Target, a DUF3455 domain-containing protein from Marinobacter: MKKMPIFAGLTCALALSGCSTLDNMMSDGFSQSELPAAIQVPAGNSVAMIGTVENGNVAWVCAQQDNGRYDWKFAGPSANLMDASGEQLGSYYGPPATWESVDGSKVTGKQLATAPAGEGNIPMQLVKANPAMGQGAMSGVTYIQRINLNGGKAPAGGCTAMAEGRRYISGYTADYVFWKAM

Starting minibinder: QLSPEEQQELDNARARRRYSELLAFYKRQYEEAVRSGASPEEQQLLLDIVEELLLAYLNPSNPPGSQY

In silico complex, binder last:
Amino acid sequence: MKKMPIFAGLTCALALSGCSTLDNMMSDGFSQSELPAAIQVPAGNSVAMIGTVENGNVAWVCAQQDNGRYDWKFAGPSANLMDASGEQLGSYYGPPATWESVDGSKVTGKQLATAPAGEGNIPMQLVKANPAMGQGAMSGVTYIQRINLNGGKAPAGGCTAMAEGRRYISGYTADYVFWKAM
Amino acid sequence: QLSPEEQQELDNARARRRYSELLAFYKRQYEEAVRSGASPEEQQLLLDIVEELLLAYLNPSNPPGSQY
Repeated sequence: MKKMPIFAGLTCALALSGCSTLDNMMSDGFSQSELPAAIQVPAGNSVAMIGTVENGNVAWVCAQQDNGRYDWKFAGPSANLMDASGEQLGSYYGPPATWESVDGSKVTGKQLATAPAGEGNIPMQLVKANPAMGQGAMSGVTYIQRINLNGGKAPAGGCTAMAEGRRYISGYTADYVFWKAM
Repeated sequence: QLSPEEQQELDNARARRRYSELLAFYKRQYEEAVRSGASPEEQQLLLDIVEELLLAYLNPSNPPGSQY
């Protein structure tokens, strides 16, 4: 009789087991082992969250450098950080380089290392985080990695004395991996 | 539309406000670390952060080091 046994079996088994198992599998899925050694996070830390930049911007300003030559000077980032569901978890902006959660907690840091990410791309990066400001998702972040880069570099040319002060906005995509002490 | 000079002044003002906010925060953390007797390593870390931010605050168009 289709009325009773089918409903009882379907309702009970599927609802209770899925959500917590899937969350555990997703939290254990990231591996840094294929990244350059220079940007790997030290042992004793685990991944807390991953923010994806889908439509990020890097600003460049044509300026005279200390050696007297004109070249594009890095002027700061502007990006939304998106979670795996496509919802915004925060933003990345500067100067100074700042990662801010939608809950208002934020962290700054010091670049420890970079590694090449291919032609035309800003480099992979390891940041040692300073103590976070505010309590929330950024509280206790120890390291930030930037990986999976596409874009963000300044043009090869177009910065001469005639172009001093000119701005160029370079689009990029990337993943930011936020780590916390285990 | 702003001239290049006006745009640079706006960018510098925005950066100074960000550096000023962070300076106030890390100065308070340093003072608390001293007051509470935190380790010399923690006190030095906080002092280094304050020094870097102060240098950047004083010259926001050309902050020390490359960081992006």

The site combines strands and loops of the target. The strands supply Tyr93, Thr98, Thr108 and several charged side chains, including Lys73, Lys106, Lys110 and Arg167, while the loops run from Gly94 to Ala97 and from Asn130 to Gly134. The binder meets this surface with two helices and a C-terminal loop. It is 68 residues long, so any higher residue number belongs to the target.

All structures and outcomes here are computed, with each effect drawn from comparing predicted interfaces rather than from measurement. Each variant is built on the current lead, the best design so far, and judged against it.

## Position 25

Problem: Is Phe25 to Asp tolerated without loss of predicted affinity?

Solution: Yes, and predicted affinity even improves. In the first helix, Phe25 rests against the target's Ala132 and Met133, whereas Asp keeps only Met133. The binder's Gln29 gains a hydrogen bond to the Ala132 backbone, and its Tyr68 reaches Pro96. Removing the ring may let a polar neighbor approach the target loop. This variant becomes the lead.

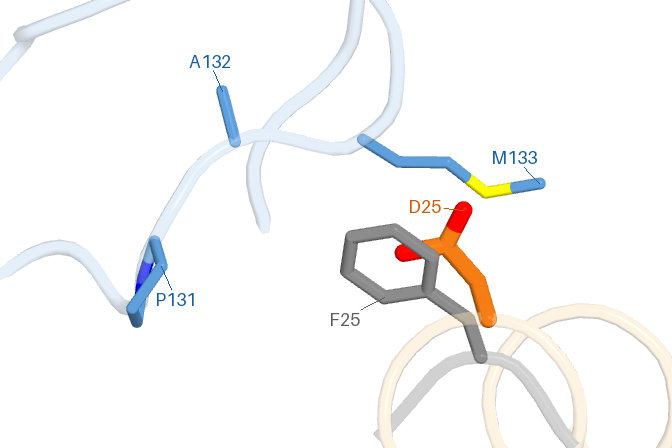
Phe25 to Asp beside Pro131, Ala132 and Met133, with the old side chain gray, the new one orange and target residues blue. In every panel, a dashed line is a polar contact in that particular model; only those that persist from model to model count as bonds in the text.

## Positions 7, 67 and 68

Problem: Would Gln7 to Leu, Gln67 to Trp and Tyr68 to Gln disrupt binding?

Solution: No, together they enhance modelled binding. Leu7 lies against Arg167, as Gln did, but the binder's tail rearranges. Trp67 leaves Gln111 and Gln125 to take over from Tyr68 on Pro95 and Pro96, and forms a backbone hydrogen bond with Ala97. Gln68 keeps Phe74 and bonds through its backbone to Gln125, while Ser66 pairs with the Gln111 backbone. Aromatic rings suit proline surfaces, though no single mutation can be credited. All three carry forward.

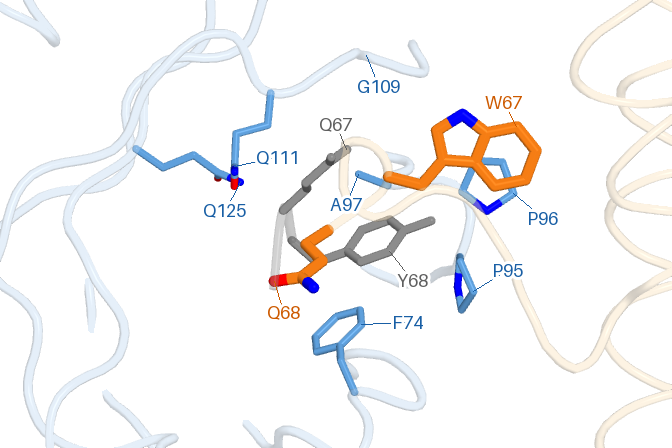
Gln67 to Trp and Tyr68 to Gln, with the target's Phe74, Pro95, Pro96, Ala97, Gln111 and Gln125.

## Positions 45 and 68

Problem: In which direction do Leu45 to Val and Gln68 to Ile push binding?

Solution: Sharply downward, the model predicts. On the second helix, Leu45 covers Pro131, which the shorter Val hardly reaches. Ile68 preserves the contacts of Gln68, but the binder's Pro63 and Trp67 both leave Pro95. Thinner coverage of the prolines may explain the drop. Neither mutation is kept.

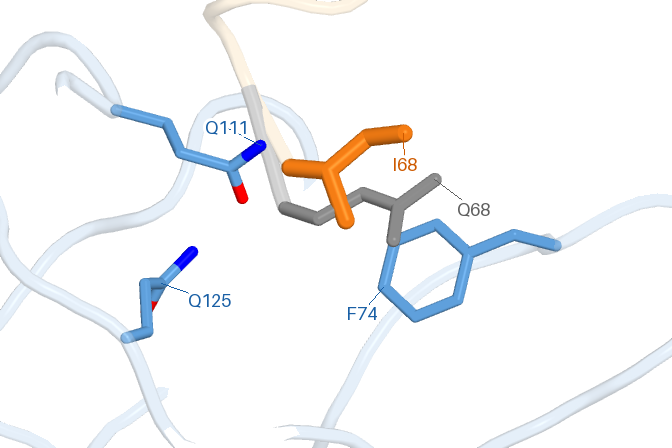
Gln68 to Ile near the target's Phe74, Gln111 and Gln125.

## Positions 5 and 22

Problem: Is the variant with Glu5 to Gln and Leu22 to Tyr a stronger binder than the current lead?

Solution: Yes, it is predicted to be stronger. Position 5 has no lasting target contact either way. In the first helix, Tyr22 retains the leucine's contacts with Pro96, Thr108 and Met133, adds Thr98 and Lys106, and hydrogen bonds to Tyr93 and Thr98. The binder's Glu21 also regains its starting salt bridge with Lys106. A ring tipped with a hydroxyl suits this partly polar patch, making Tyr22 the likelier contributor. Both mutations join the lead.

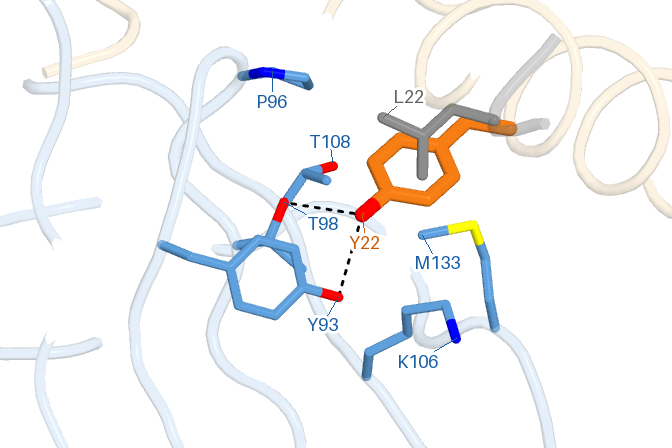
Leu22 to Tyr among the target's Tyr93, Pro96, Thr98, Lys106, Thr108 and Met133.

## Positions 22 and 53

Problem: Is the variant with Tyr22 to Gly and Leu53 to Trp worse at binding than the current lead?

Solution: Yes, it is computed to be worse. Gly22 merely grazes Met133, and the tyrosine's hydrogen bonds disappear along with the Glu21 salt bridge. Trp53 reaches from the second helix onto Pro96 and Thr108, but apparently cannot make up the difference. Glycine may also loosen the helix. The lead stands.

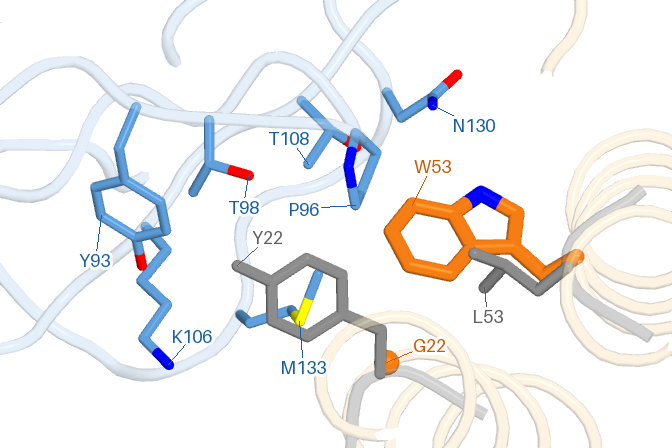
Tyr22 to Gly and Leu53 to Trp, with the target's Tyr93, Pro96, Thr98, Thr108 and Met133.

## Position 22

Problem: Is Tyr22 to His tolerated without loss of affinity?

Solution: No, predicted affinity is lost. His still touches Pro96, Thr98 and Met133, but misses Lys106 and Thr108 and hydrogen bonds to neither Tyr93 nor Thr98. The Glu21 salt bridge goes too. A polar ring seems insufficient without the tyrosine's reach, so Tyr22 stays.

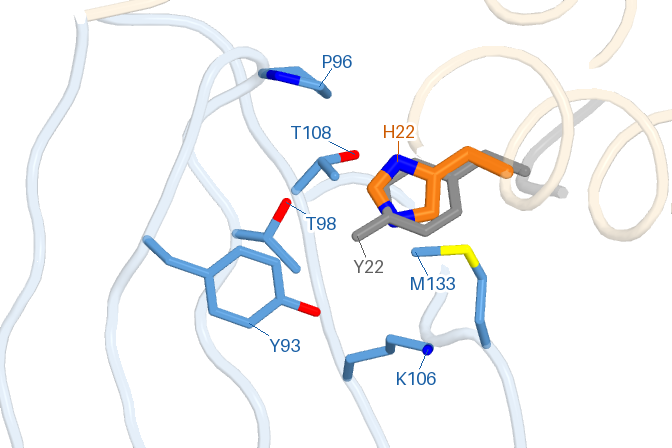
Tyr22 to His beside the target's Tyr93, Pro96, Thr98, Lys106, Thr108 and Met133.

## Position 7

Problem: Would Leu7 to Lys disrupt binding?

Solution: No, modelled binding looks undisturbed. Early in the first helix, Lys lies against Arg167 as Leu does, though without the backbone hydrogen bond. Even a like charge is accepted, suggesting an undemanding contact. The lead keeps Leu7.

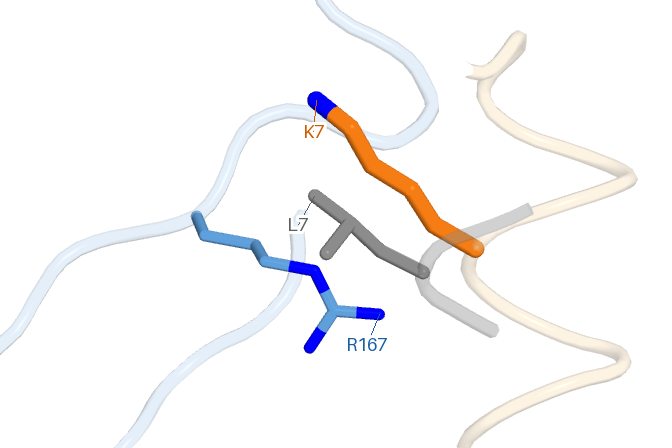
Leu7 to Lys next to the target's Arg167.

## Positions 7 and 45

Problem: Which way do Leu7 to Tyr and Leu45 to Arg push binding?

Solution: Downward, by prediction. Tyr7 stays against Arg167, but Arg45 gives up Pro131 and only brushes Lys128, Ala129 and Asn130. The binder's Arg18 also loses its hold on Gly94. Since position 7 has already accepted one substitution, losing the hydrophobic contact at 45 is the likelier cause. Both mutations are dropped.

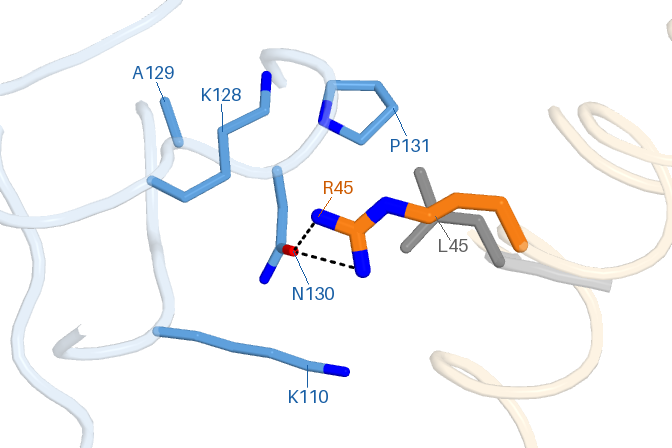
Leu45 to Arg near the target's Lys110, Lys128, Ala129, Asn130 and Pro131.

## Positions 11 and 49

Problem: Does the variant with Asp11 to Ser and Ile49 to Met bind more strongly than the current lead?

Solution: No, it is expected to be weaker. The short, neutral Ser cannot maintain the salt bridge from the first helix to Arg167, while Met49 sits against Asn130 just as Ile does. Arg18 slips off Gly94 and Pro63 off Pro95. Either mutation could be responsible, and neither is retained.

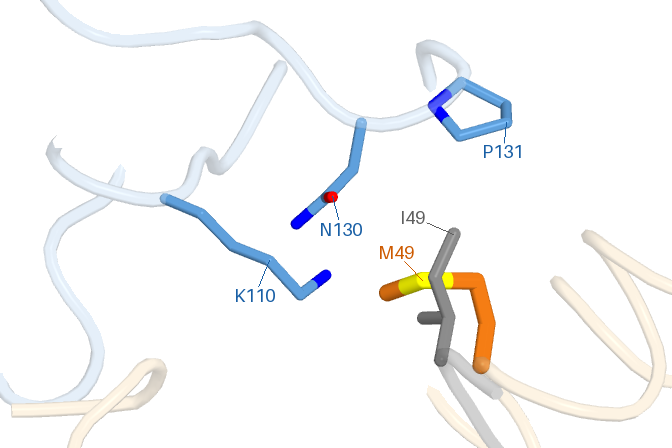
Ile49 to Met with the target's Lys110, Asn130 and Pro131.

## Positions 22 and 67

Problem: Is the variant with Tyr22 to Met and Trp67 to Met a poorer binder than the current lead?

Solution: Yes, the prediction is poorer. Met22 preserves much of the packing but has no hydroxyl for Tyr93 and Thr98, and the Glu21 salt bridge breaks. Met67 only skims the proline loop and loses the backbone bond to Ala97. Flexible chains seem to be weak substitutes for these rings, although the two effects cannot be separated. The lead is unchanged.

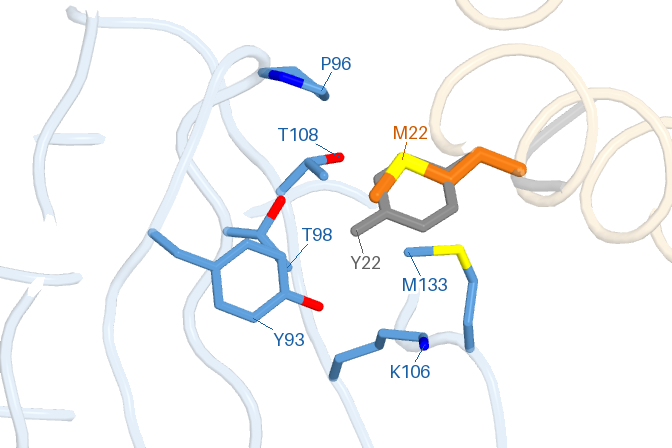
Tyr22 to Met among the target's Tyr93, Pro96, Thr98, Lys106, Thr108 and Met133.

## Positions 11 and 66

Problem: Are Asp11 to Glu and Ser66 to Tyr tolerated without loss of affinity?

Solution: Yes, and computed affinity rises. Glu11 loses the salt bridge and scarcely meets Arg167, so that pairing appears dispensable. In the binder's tail, Tyr66 keeps the backbone bond with Gln111 and adds packing against Lys110, whose long hydrocarbon stem suits an aromatic ring. That contact plausibly explains the gain, though it is not tested alone. Both mutations enter the lead.

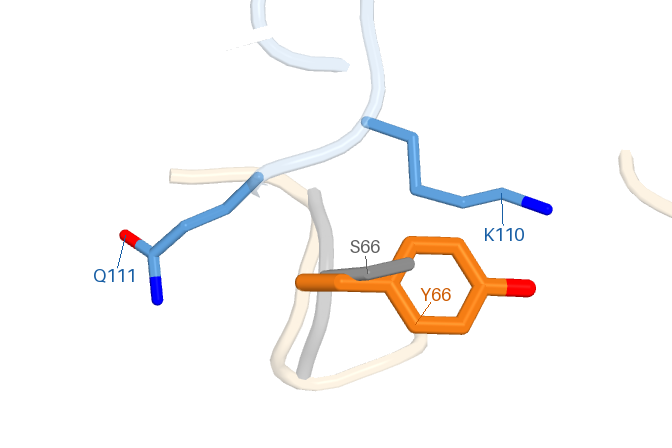
Ser66 to Tyr beside the target's Lys110 and Gln111.

## Positions 4 and 52

Problem: Would Pro4 to Arg and Glu52 to Ile disrupt binding?

Solution: Yes, predicted binding suffers. Arg4 keeps the proline's contact with Gly165 and hydrogen bonds to the Met162 and Glu164 backbones, but brings its positive charge close to Arg166. On the second helix, Ile52 forfeits the salt bridge with Lys110, and Tyr66 loses its bond to Gln111. Less favorable charge pairing may outweigh the new bonds. Neither mutation is kept.

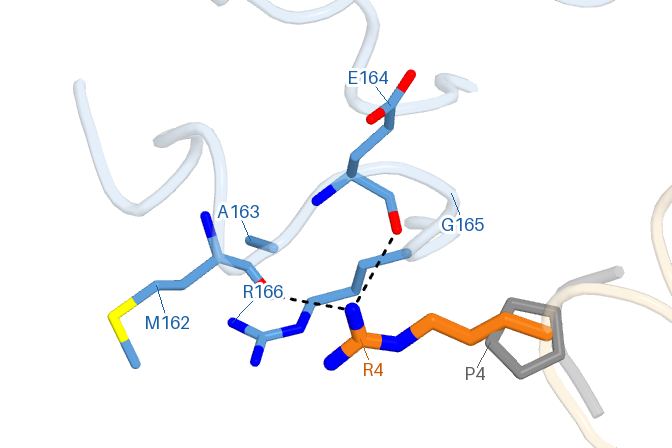
Pro4 to Arg along the target's Met162, Ala163, Glu164, Gly165 and Arg166.

## Positions 29, 61 and 62

Problem: In which direction do Gln29 to Met, Ser61 to Glu and Asn62 to Lys move binding?

Solution: Far downward in the model. Met29 trades the hydrogen bond to Ala132 for packing on Pro131. Glu61 keeps the backbone bond to Lys73, but Lys62 abandons that lysine for a salt bridge with the target's Asp66. Further along, the binder's Pro63, Tyr66 and Gln68 all lose contacts, suggesting that the tail is unseated. All three mutations are discarded.

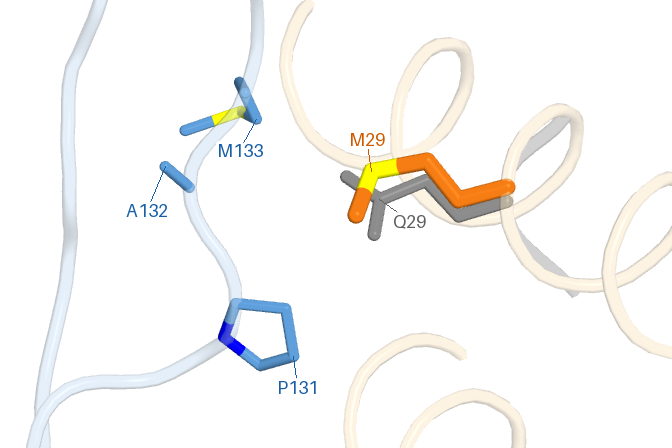
Gln29 to Met beside the target's Pro131, Ala132 and Met133.

## Positions 15 and 52

Problem: Is the variant with Ala15 to Leu and Glu52 to Ala a stronger binder than the current lead?

Solution: No, it is predicted to be much weaker. Leu15 presses on Pro95, which Ala only grazes, while nearby Arg18 loses Gly94, perhaps through crowding. Ala52 cannot pair with Lys110, and the bond from Tyr66 to Gln111 again vanishes with that salt bridge. Both changes may contribute, and the lead stands.

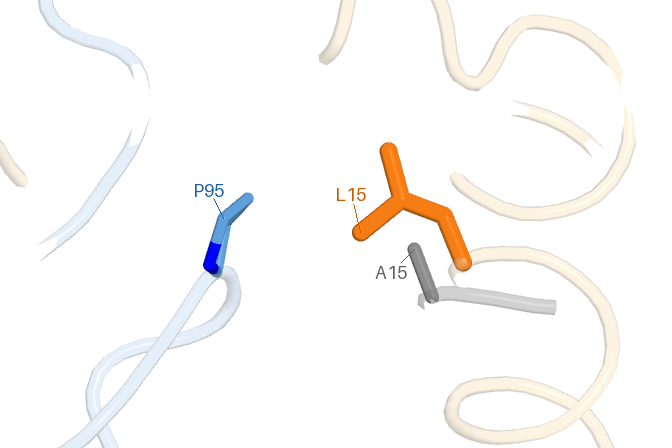
Ala15 to Leu against the target's Pro95.

## Position 11

Problem: Is the Glu11 to Tyr variant worse at binding than the current lead?

Solution: Yes, it is modelled as worse. Tyr makes fuller contact with Arg167 than Glu does, but Arg18 shifts from Gly94 toward Pro96 and Gln68 loses its bond to Gln125. The bulky ring may nudge the binder away from more useful contacts. Glu11 stays.

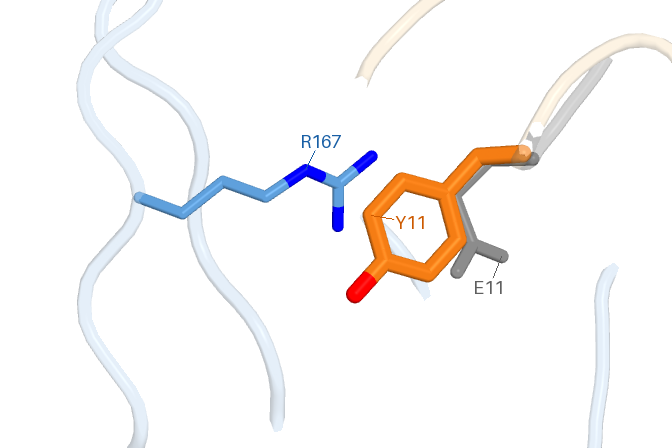
Glu11 to Tyr next to the target's Arg167.

## Positions 26, 61 and 62

Problem: Can the binder take Tyr26 to Arg, Ser61 to Thr and Asn62 to Lys without losing affinity?

Solution: No, predicted affinity falls steeply. The model cannot place this variant reliably, so its new contacts are unknown. In the lead, Tyr26 hydrogen bonds to Thr108 and the Pro131 backbone while packing against Pro131 and Met133, and Ser61 and Asn62 hold Lys73. Disturbing both regions may remove too much support. The lead is retained.

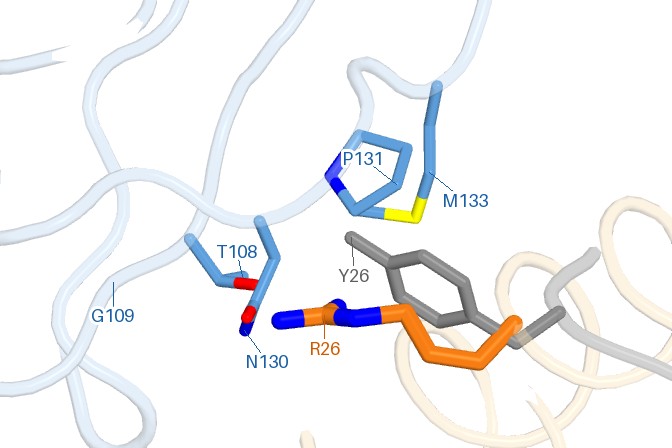
Tyr26 to Arg, overlaid on the earlier design's pose, with the target's Thr108, Gly109, Asn130, Pro131 and Met133.

## Position 7 again

Problem: Would Leu7 to Trp disrupt binding?

Solution: No, expected binding is about the same. Leu7 now has only a glancing contact with Arg167, and Trp fills it out with no evident benefit. As with Lys, this position seems to matter little. Leu7 remains.

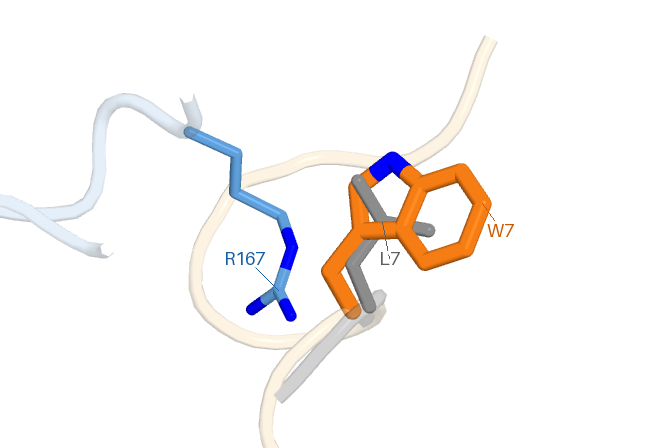
Leu7 to Trp beside the target's Arg167.

## Position 22 again

Problem: Which way does Tyr22 to Ala push binding?

Solution: Strongly downward, the model predicts. Ala retains only Met133, giving up the rest of the packing and the hydrogen bonds to Tyr93 and Thr98. The binder's Glu21, Asn62 and Pro63 also lose their partners. Because alanine suits helices, the missing side chain is the likely cause, and Tyr22 is kept.

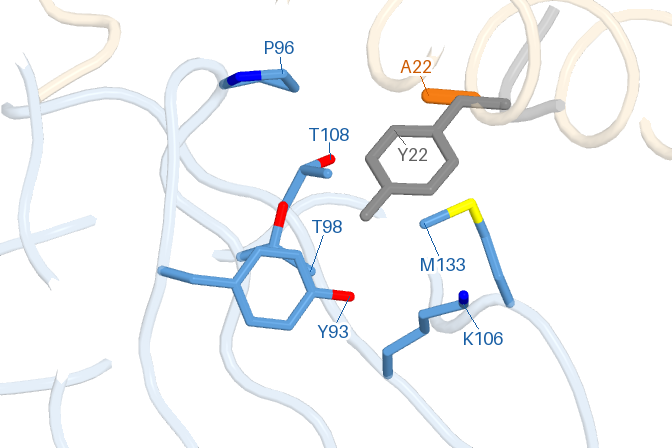
Tyr22 to Ala among the target's Tyr93, Pro96, Thr98, Lys106, Thr108 and Met133.

## What this target wants

The best design overall is the lead that acquired Glu11 and Tyr66: QLSPQELQELENARARRRYSEYLADYKRQYEEAVRSGASPEEQQLLLDIVEELLLAYLNPSNPPGYWQ

It also carries Gln5, Leu7, Tyr22, Asp25, Trp67 and Gln68. Its interface is modelled with confidence, and it is predicted to bind far better than the start.

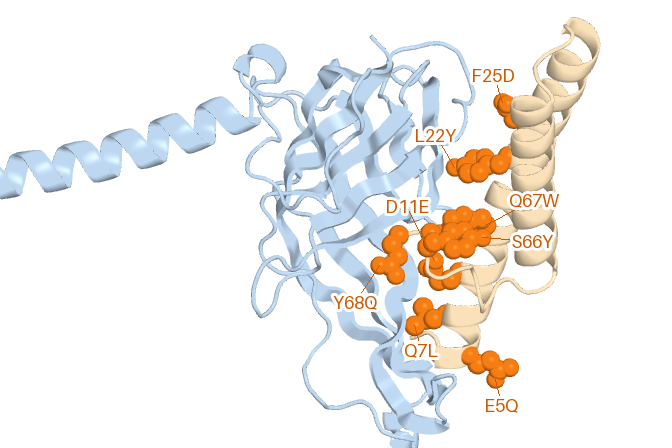
The final complex, with the target pale blue, the binder pale orange and side chains that differ from the start as orange spheres.

The predictions most clearly favor tyrosine at binder position 22, where it covers Pro96 and Met133 and bonds to Tyr93 and Thr98. Around it, the first helix offers Arg18 to the Gly94 and Pro95 backbones, Glu21 to Lys106, Tyr26 to Thr108 and Pro131, and Gln29 to Ala132. At 25, the small, polar Asp is preferred over Phe.

On evidence from combined mutations, the predictions also favor leucine at 45 against Pro131 and an acid at 52 facing Lys110. In the tail, they favor Asn62 beside Lys73, aromatic rings at 66 and 67 against Lys110 and Pro96, and backbone bonds to Gln111 and Gln125.

The models argue against shrinking Tyr22 or removing its hydroxyl, and more tentatively against removing the charge at 52 or placing lysine at 62. Extra bulk facing Arg167 brings no predicted reward: Trp at 7 makes little difference, and Tyr at 11 is worth avoiding.